The site on this bacterial bleomycin resistance protein posed a mixed chemical problem. Acidic side chains, which need polar partners when they leave water, lay beside nonpolar ones such as tryptophan, valine and proline, and an antibody Fv had to accommodate both.

Target: MKFHKLTPNLLVGDITASIDFYCNVLGFQQMMTVPETPPFDWAMLQHGEVMVMLQSRQSLGDELPELQALPGGGALLLYINVDDVDGLYAAVKDKMPVRKGLEETFYGMREFSVTDPDGFLLTFAQETRQT

Starting Fv: VH: QVQLLESGGKLVKPGGSLRLSCAASGFTVGFFPMIWIRQAPGKGLEWISYISGSVDFTIYADSLMGRFTISRDNAKNSLYLQMNSLRTEDTAVYYCARRLLFLQRLLSGDDNFDHWGQGTLVTVSS VL: DIVMTQSPLSLPVTPGEPASISCRSSQSVGSSGISNRLEWYLQKPGQSPQLLIYLASFRASGVPDRFSGSGSGTDFTLKISRVEAEDAGVYYCMQSRKGRYTFGGGTKVEIK

Folding the sequences together gives this model.
Amino acid sequence: MKFHKLTPNLLVGDITASIDFYCNVLGFQQMMTVPETPPFDWAMLQHGEVMVMLQSRQSLGDELPELQALPGGGALLLYINVDDVDGLYAAVKDKMPVRKGLEETFYGMREFSVTDPDGFLLTFAQETRQT
Amino acid sequence: QVQLLESGGKLVKPGGSLRLSCAASGFTVGFFPMIWIRQAPGKGLEWISYISGSVDFTIYADSLMGRFTISRDNAKNSLYLQMNSLRTEDTAVYYCARRLLFLQRLLSGDDNFDHWGQGTLVTVSS
Amino acid sequence: DIVMTQSPLSLPVTPGEPASISCRSSQSVGSSGISNRLEWYLQKPGQSPQLLIYLASFRASGVPDRFSGSGSGTDFTLKISRVEAEDAGVYYCMQSRKGRYTFGGGTKVEIK
Repeated sequence: MKFHKLTPNLLVGDITASIDFYCNVLGFQQMMTVPETPPFDWAMLQHGEVMVMLQSRQSLGDELPELQALPGGGALLLYINVDDVDGLYAAVKDKMPVRKGLEETFYGMREFSVTDPDGFLLTFAQETRQT
Repeated sequence: QVQLLESGGKLVKPGGSLRLSCAASGFTVGFFPMIWIRQAPGKGLEWISYISGSVDFTIYADSLMGRFTISRDNAKNSLYLQMNSLRTEDTAVYYCARRLLFLQRLLSGDDNFDHWGQGTLVTVSS
Repeated sequence: DIVMTQSPLSLPVTPGEPASISCRSSQSVGSSGISNRLEWYLQKPGQSPQLLIYLASFRASGVPDRFSGSGSGTDFTLKISRVEAEDAGVYYCMQSRKGRYTFGGGTKVEIK
């Protein structure tokens, strides 16, 4: 048996701001929202084979009241392999402060990091071996 | 196939106690929010209690005045309702039900839907 | 708790004709930035209730497209475009916010 796909559903404070960040800074495409017009409870975003979902705190708390008091962000780091980390860095660095600039790591990756509006850390990485 | 089977309903005297059971099959009860609902004879539906899927977070209807307790036994894949200090107005058919999140309803195929049990009759009478 | 009021209480309908059921809530069943947390159920004679509509307007799996839900805030409507004999029963609306549910009083649909 093989797992095929992981799609995180991120709890966010301002879903409109999160959609803007992922789509207009990181280049994700908005694939679906509920409802179809604002204000949104939930959105599904995609960049290539990578998908993320966003859900507002109010929407999740209305379905699962035990989660109403949970803090968002901070506890999750996303490590994302890309095919042009230098091109992505160049597109991102002029739009927002990066948390960690481009570096080559001892484990053979070239990577940088940003923080999303809710404090989720995103690291974008590309292999440096055998160029 | 998803099934919920309530049991334990019977005739009890006012002031008595009774524990209802809800046996689940076709899914793991600890992965979903579960609720109890009752229906007095010839009357409408009334929600009783909620228990969360993963932690022991519970909510009760205010009308119960702390007399009922919802619980779950994951080893037996079962839900329970402990009813104390029973009153004649507690006479009803009691249903258990599984709650699905909107994403589960939206993204799932035809085999992933809300389900209610058939109910068990509790009669509280002298 | 949020009180749900349905009308009419009884609705006799000729087969093939439309039916419309109203549900009103004492408070909004959605908050700022949240979809309406309203469901519609059908309880056929001698059966447990079954879900028809969730989030005010989404049909549950296997529900015929003659059923549609609409409305927002405090005013909601279930419509059946062409009533069939198997649609007889009692219809309930339910608000589902924050794990505290309340049902409307029910609307009995009778086929004449």

Heavy- and light-chain residues carry the prefixes H: and L:, target residues carry none, and numbering is sequential along each chain. All structures and binding effects here were predicted by computation, and none was measured.

At the start, CDR-H3 lay against V34, W42, E63 and L64, CDR-H2 covered P65 and E66, and light-chain arginines paired with D41, D62 and E63.

The first design, L:F58→Y in CDR-L2, was predicted to improve binding and became the current lead. The phenylalanine had only grazed V34, whereas the tyrosine rested against both V34 and P35. Fuller cover of this nonpolar patch probably explained the gain.

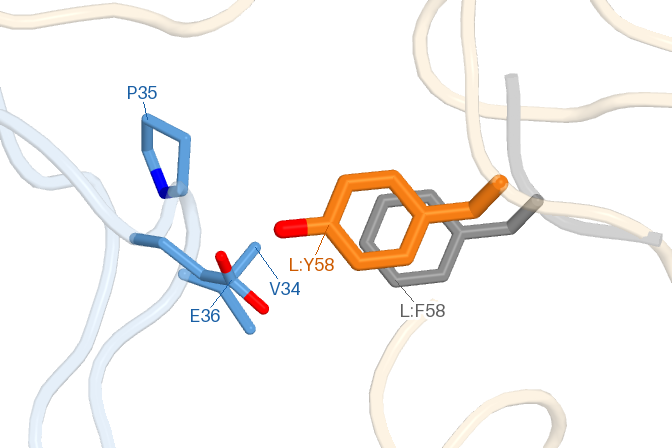
L:F58→Y beside V34, P35 and E36, with the old side chain gray, the new one orange and target residues blue. In every panel, a dashed line is a polar contact in that particular model; a bond that most other predictions lack is treated as absent in the text.

Together, H:F57→W, H:F102→Y and H:L106→V were predicted to impair binding severely. In the current lead, H:F57 covered P65 and E66, H:F102 sat against V34, W42 and E63, and H:L106 skimmed M32, V34 and W42. The mutant could not be placed reliably on the target, so contacts offered no explanation.

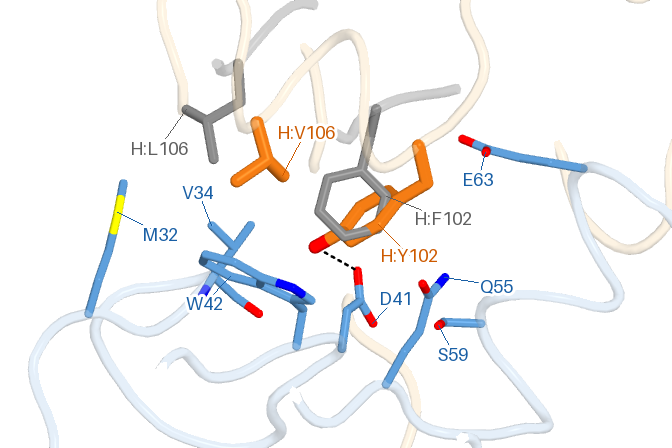
H:F102→Y and H:L106→V, with M32, V34, W42 and E63.

The next design combined H:Y50→T, H:I59→F and H:L106→S, and was predicted to impair binding greatly. It removed the CDR-H2 tyrosine that hydrogen-bonded to E66 and enlarged a side chain already touching P65. Either might have hurt, but no dependable structure emerged, and the three effects could not be separated.

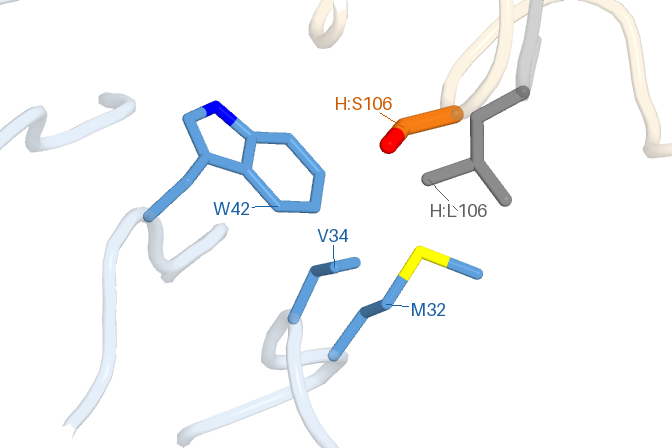
H:L106→S, with M32, V34 and W42.

For H:F57→W, L:R97→M and L:G99→S, the prediction was strongly impaired binding. Methionine gave up the arginine's salt bridge to D62, although the new serine hydrogen-bonded to that aspartate. The tryptophan touched D62 and P65 instead of P65 and E66, and H:Y50 traded its bond to E66 for one to the D62 backbone. The new bonds apparently did not repay the losses.

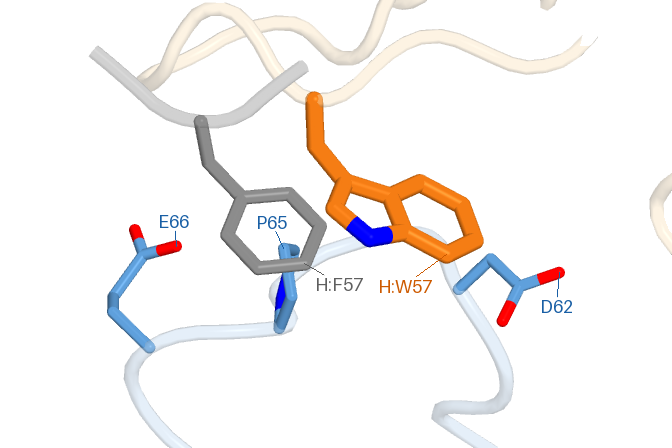
H:F57→W near D62, P65 and E66.

On its own, L:S96→K in CDR-L3 was predicted to impair binding. Like the serine, the lysine stayed at the fringe of D62, and it formed no salt bridge there or with E63. Meanwhile L:S35 lost its hydrogen bonds to D41 and L:I34 left Q58, suggesting that the longer side chain unsettled CDR-L1.

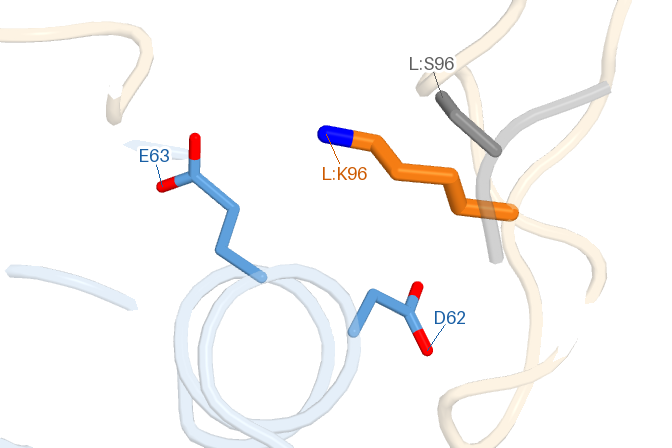
L:S96→K near D62 and E63.

A design carrying H:F31→Y, H:S52→G and L:G33→S was predicted to improve binding, and all three mutations entered the current lead. L:S33 reached Q58, where glycine had made only glancing contacts nearby. H:G52 drew away from E66, but the neighboring H:G53 backbone gained a hydrogen bond to it, perhaps because removing the serine made room. H:Y31, like H:F31, had no lasting contact. No single mutation could be credited.

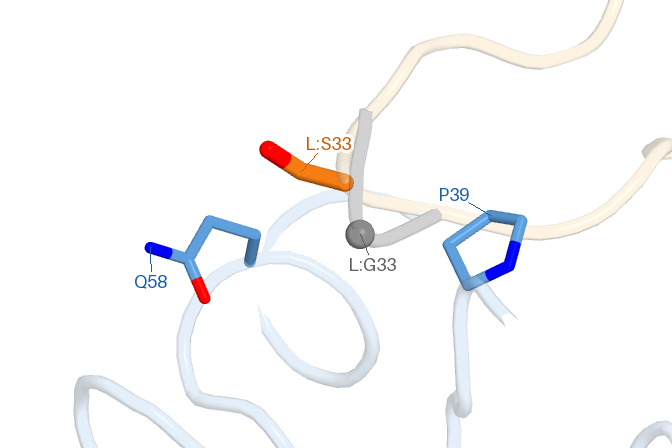
L:G33→S, with P39 and Q58.

H:L100→V in CDR-H3 left predicted binding essentially unchanged and was not kept. Both side chains merely brushed E63, so shortening this one probably cost the interface little.

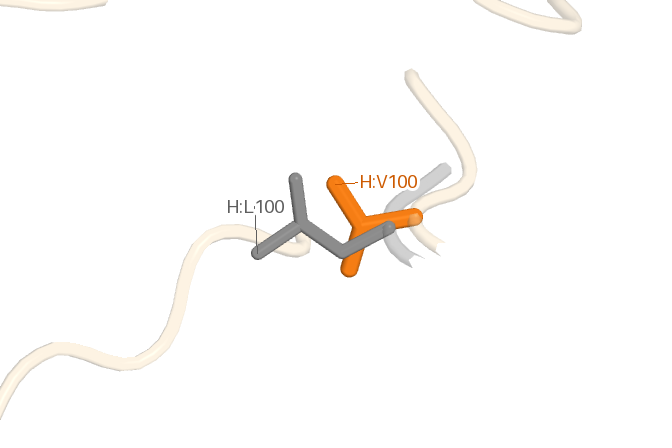
H:L100→V, with no target residue close enough to draw.

L:K98→G in CDR-L3 was likewise predicted to be neutral and was set aside. Glycine lost the lysine's packing against D62 but preserved the backbone hydrogen bonds to it. This position therefore seemed to work through its main chain more than its charge.

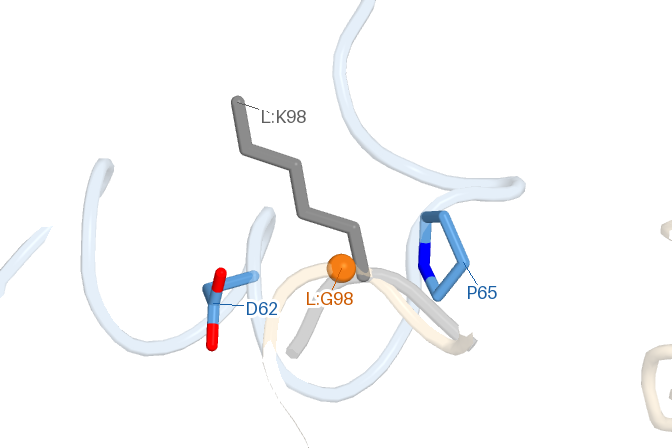
L:K98→G beside D62 and P65.

Combining H:Y50→F, H:L101→P and L:L55→I was predicted to impair binding sharply. Without the hydroxyl, H:F50 still met P65 but could not hydrogen-bond to E66. The proline retained L64 and released E63, while L:I55 touched P35 where leucine had grazed V34. Depriving E66 of a partner was a plausible cause, though it was not tested alone.

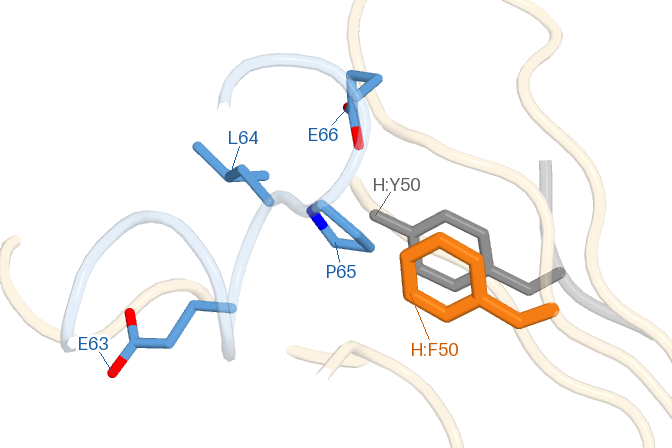
H:Y50→F, with E63, L64, P65 and E66.

L:S33→R, L:I34→R and L:G99→F were jointly predicted to impair binding. Both arginines kept contact with Q58, L:R34 added a salt bridge to D62, and the phenylalanine settled against P65. However, the main-chain pairing between L:K98 and D62 disappeared, as did the packing of L:R97 there. Disturbing CDR-L3 may have outweighed the added attraction.

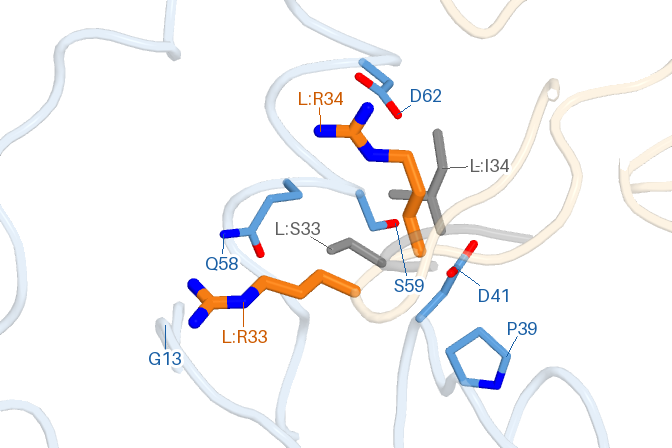
L:S33→R and L:I34→R, with D41, Q58, S59 and D62.

Tried alone, L:G99→S was predicted to impair binding. Serine pressed against P65, which glycine had hardly reached, but L:S33 lost Q58, L:I34 lost D62 and H:L106 lost W42. Even a small side chain here appeared to shift the fit elsewhere.

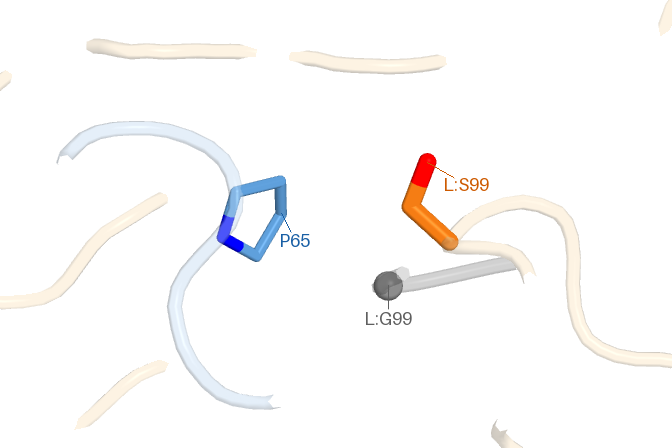
L:G99→S beside P65.

With H:F57→L, H:L101→G and H:F102→L, predicted binding was impaired. H:L57 preserved the contacts with P65 and E66. H:L102 held V34, W42 and the backbone bond to E63, but no longer met D41. Glycine surrendered the packing of H:L101 against E63 and L64, so a smaller, more flexible CDR-H3 may have fitted less well.

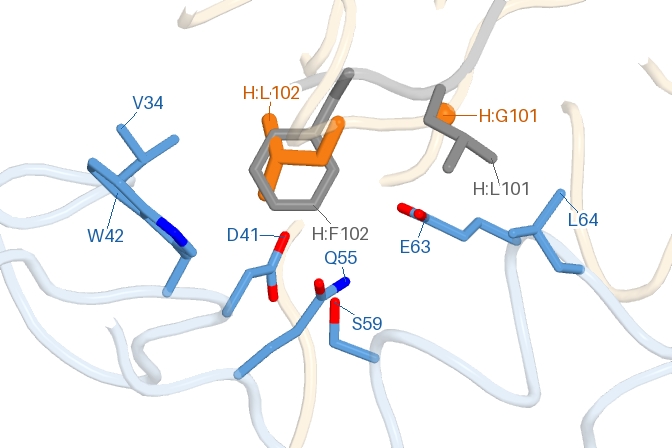
H:L101→G and H:F102→L, with V34, D41, W42, E63 and L64.

H:F57→L, H:L101→P and L:S32→D were predicted to improve binding, and this design became the current lead. Leucine again covered P65 and E66, proline kept L64 while releasing E63, and H:F102 picked up packing against E63. L:D32, like the serine, only skirted P39. Proline may have stiffened the loop usefully, but its share was not isolated, and it had also appeared in the much poorer design containing H:F50.

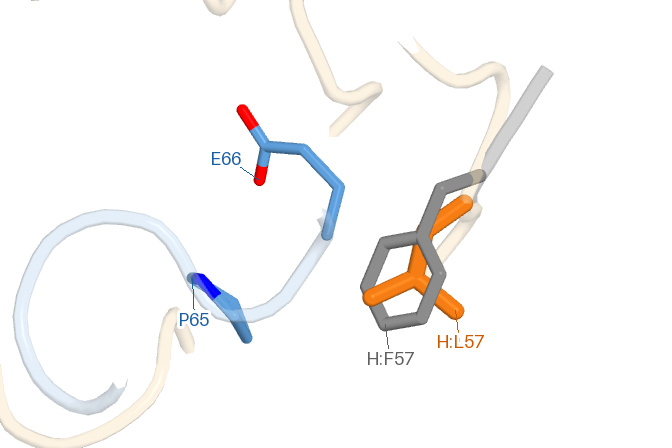
H:F57→L beside P65 and E66.

The reversion H:L57→F, made with H:L100→V and H:F113→S, had little predicted effect on binding, so the current lead stood. Either side chain at H:57 covered P65 and E66, H:100 remained peripheral, and H:113 had no stable target contact. Barring offsetting effects, leucine and phenylalanine seemed interchangeable at H:57.

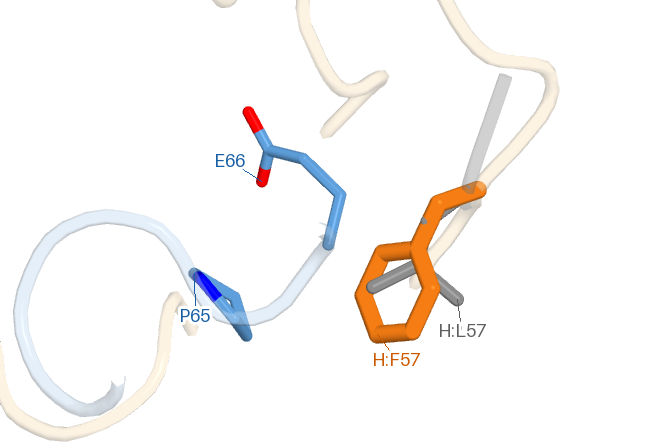
H:L57→F beside P65 and E66.

The single mutation L:R37→N in CDR-L1 was predicted to impair binding severely. Arginine had formed salt bridges with D41 and D62 and hydrogen bonds with S59. The short, neutral asparagine made none of these, and L:S33 and L:I34 lost contacts too. Both reach and positive charge probably mattered in spanning the two carboxylates.

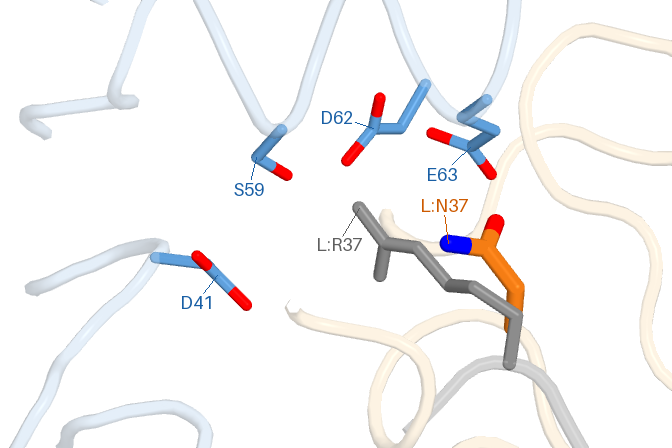
L:R37→N, with D41, S59, D62 and E63.

The best design overall carried H:F31→Y, H:S52→G, H:F57→L, H:L101→P, L:S32→D, L:G33→S and L:F58→Y, which together were predicted to improve binding greatly over the start.

Final Fv: VH: QVQLLESGGKLVKPGGSLRLSCAASGFTVGYFPMIWIRQAPGKGLEWISYIGGSVDLTIYADSLMGRFTISRDNAKNSLYLQMNSLRTEDTAVYYCARRLPFLQRLLSGDDNFDHWGQGTLVTVSS VL: DIVMTQSPLSLPVTPGEPASISCRSSQSVGSDSISNRLEWYLQKPGQSPQLLIYLASYRASGVPDRFSGSGSGTDFTLKISRVEAEDAGVYYCMQSRKGRYTFGGGTKVEIK

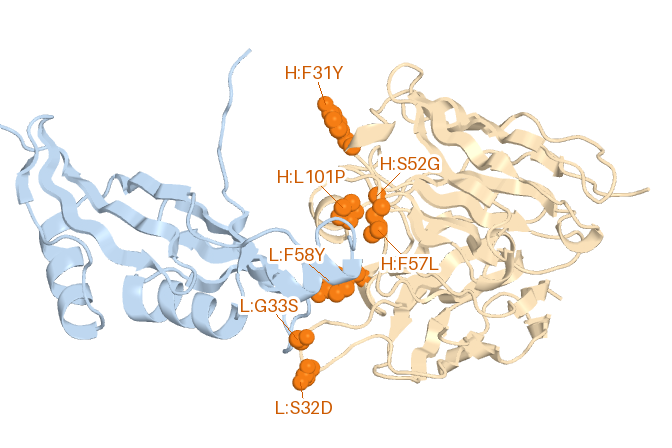
The final complex, with the target pale blue, the binder pale orange and side chains that differ from the start as orange spheres.

Against the acidic residues, the predictions favored precisely placed partners. The clearest was arginine at L:37, spanning D41 and D62. L:R97 paired with D62 and H:Y50 with E66, though these were only replaced alongside other mutations. L:S35 bonded to D41, and the backbones of L:K98, H:F102 and H:G53 served D62, E63 and E66 respectively.

On the nonpolar surfaces, the predictions favored tyrosine at L:58 against V34, phenylalanine at H:102 against V34 and W42, and leucine or phenylalanine at H:57 over P65. Glycine at H:52, serine at L:33 and proline at H:101 were favored only as parts of combinations.

The predictions argued against shortening and neutralizing L:R37, giving L:G99 a side chain and, less certainly, placing tryptophan at H:57. They also disfavored the designs that added positive charge at L:96 or at L:33 and L:34, where established hydrogen bonds to the acidic surface were lost.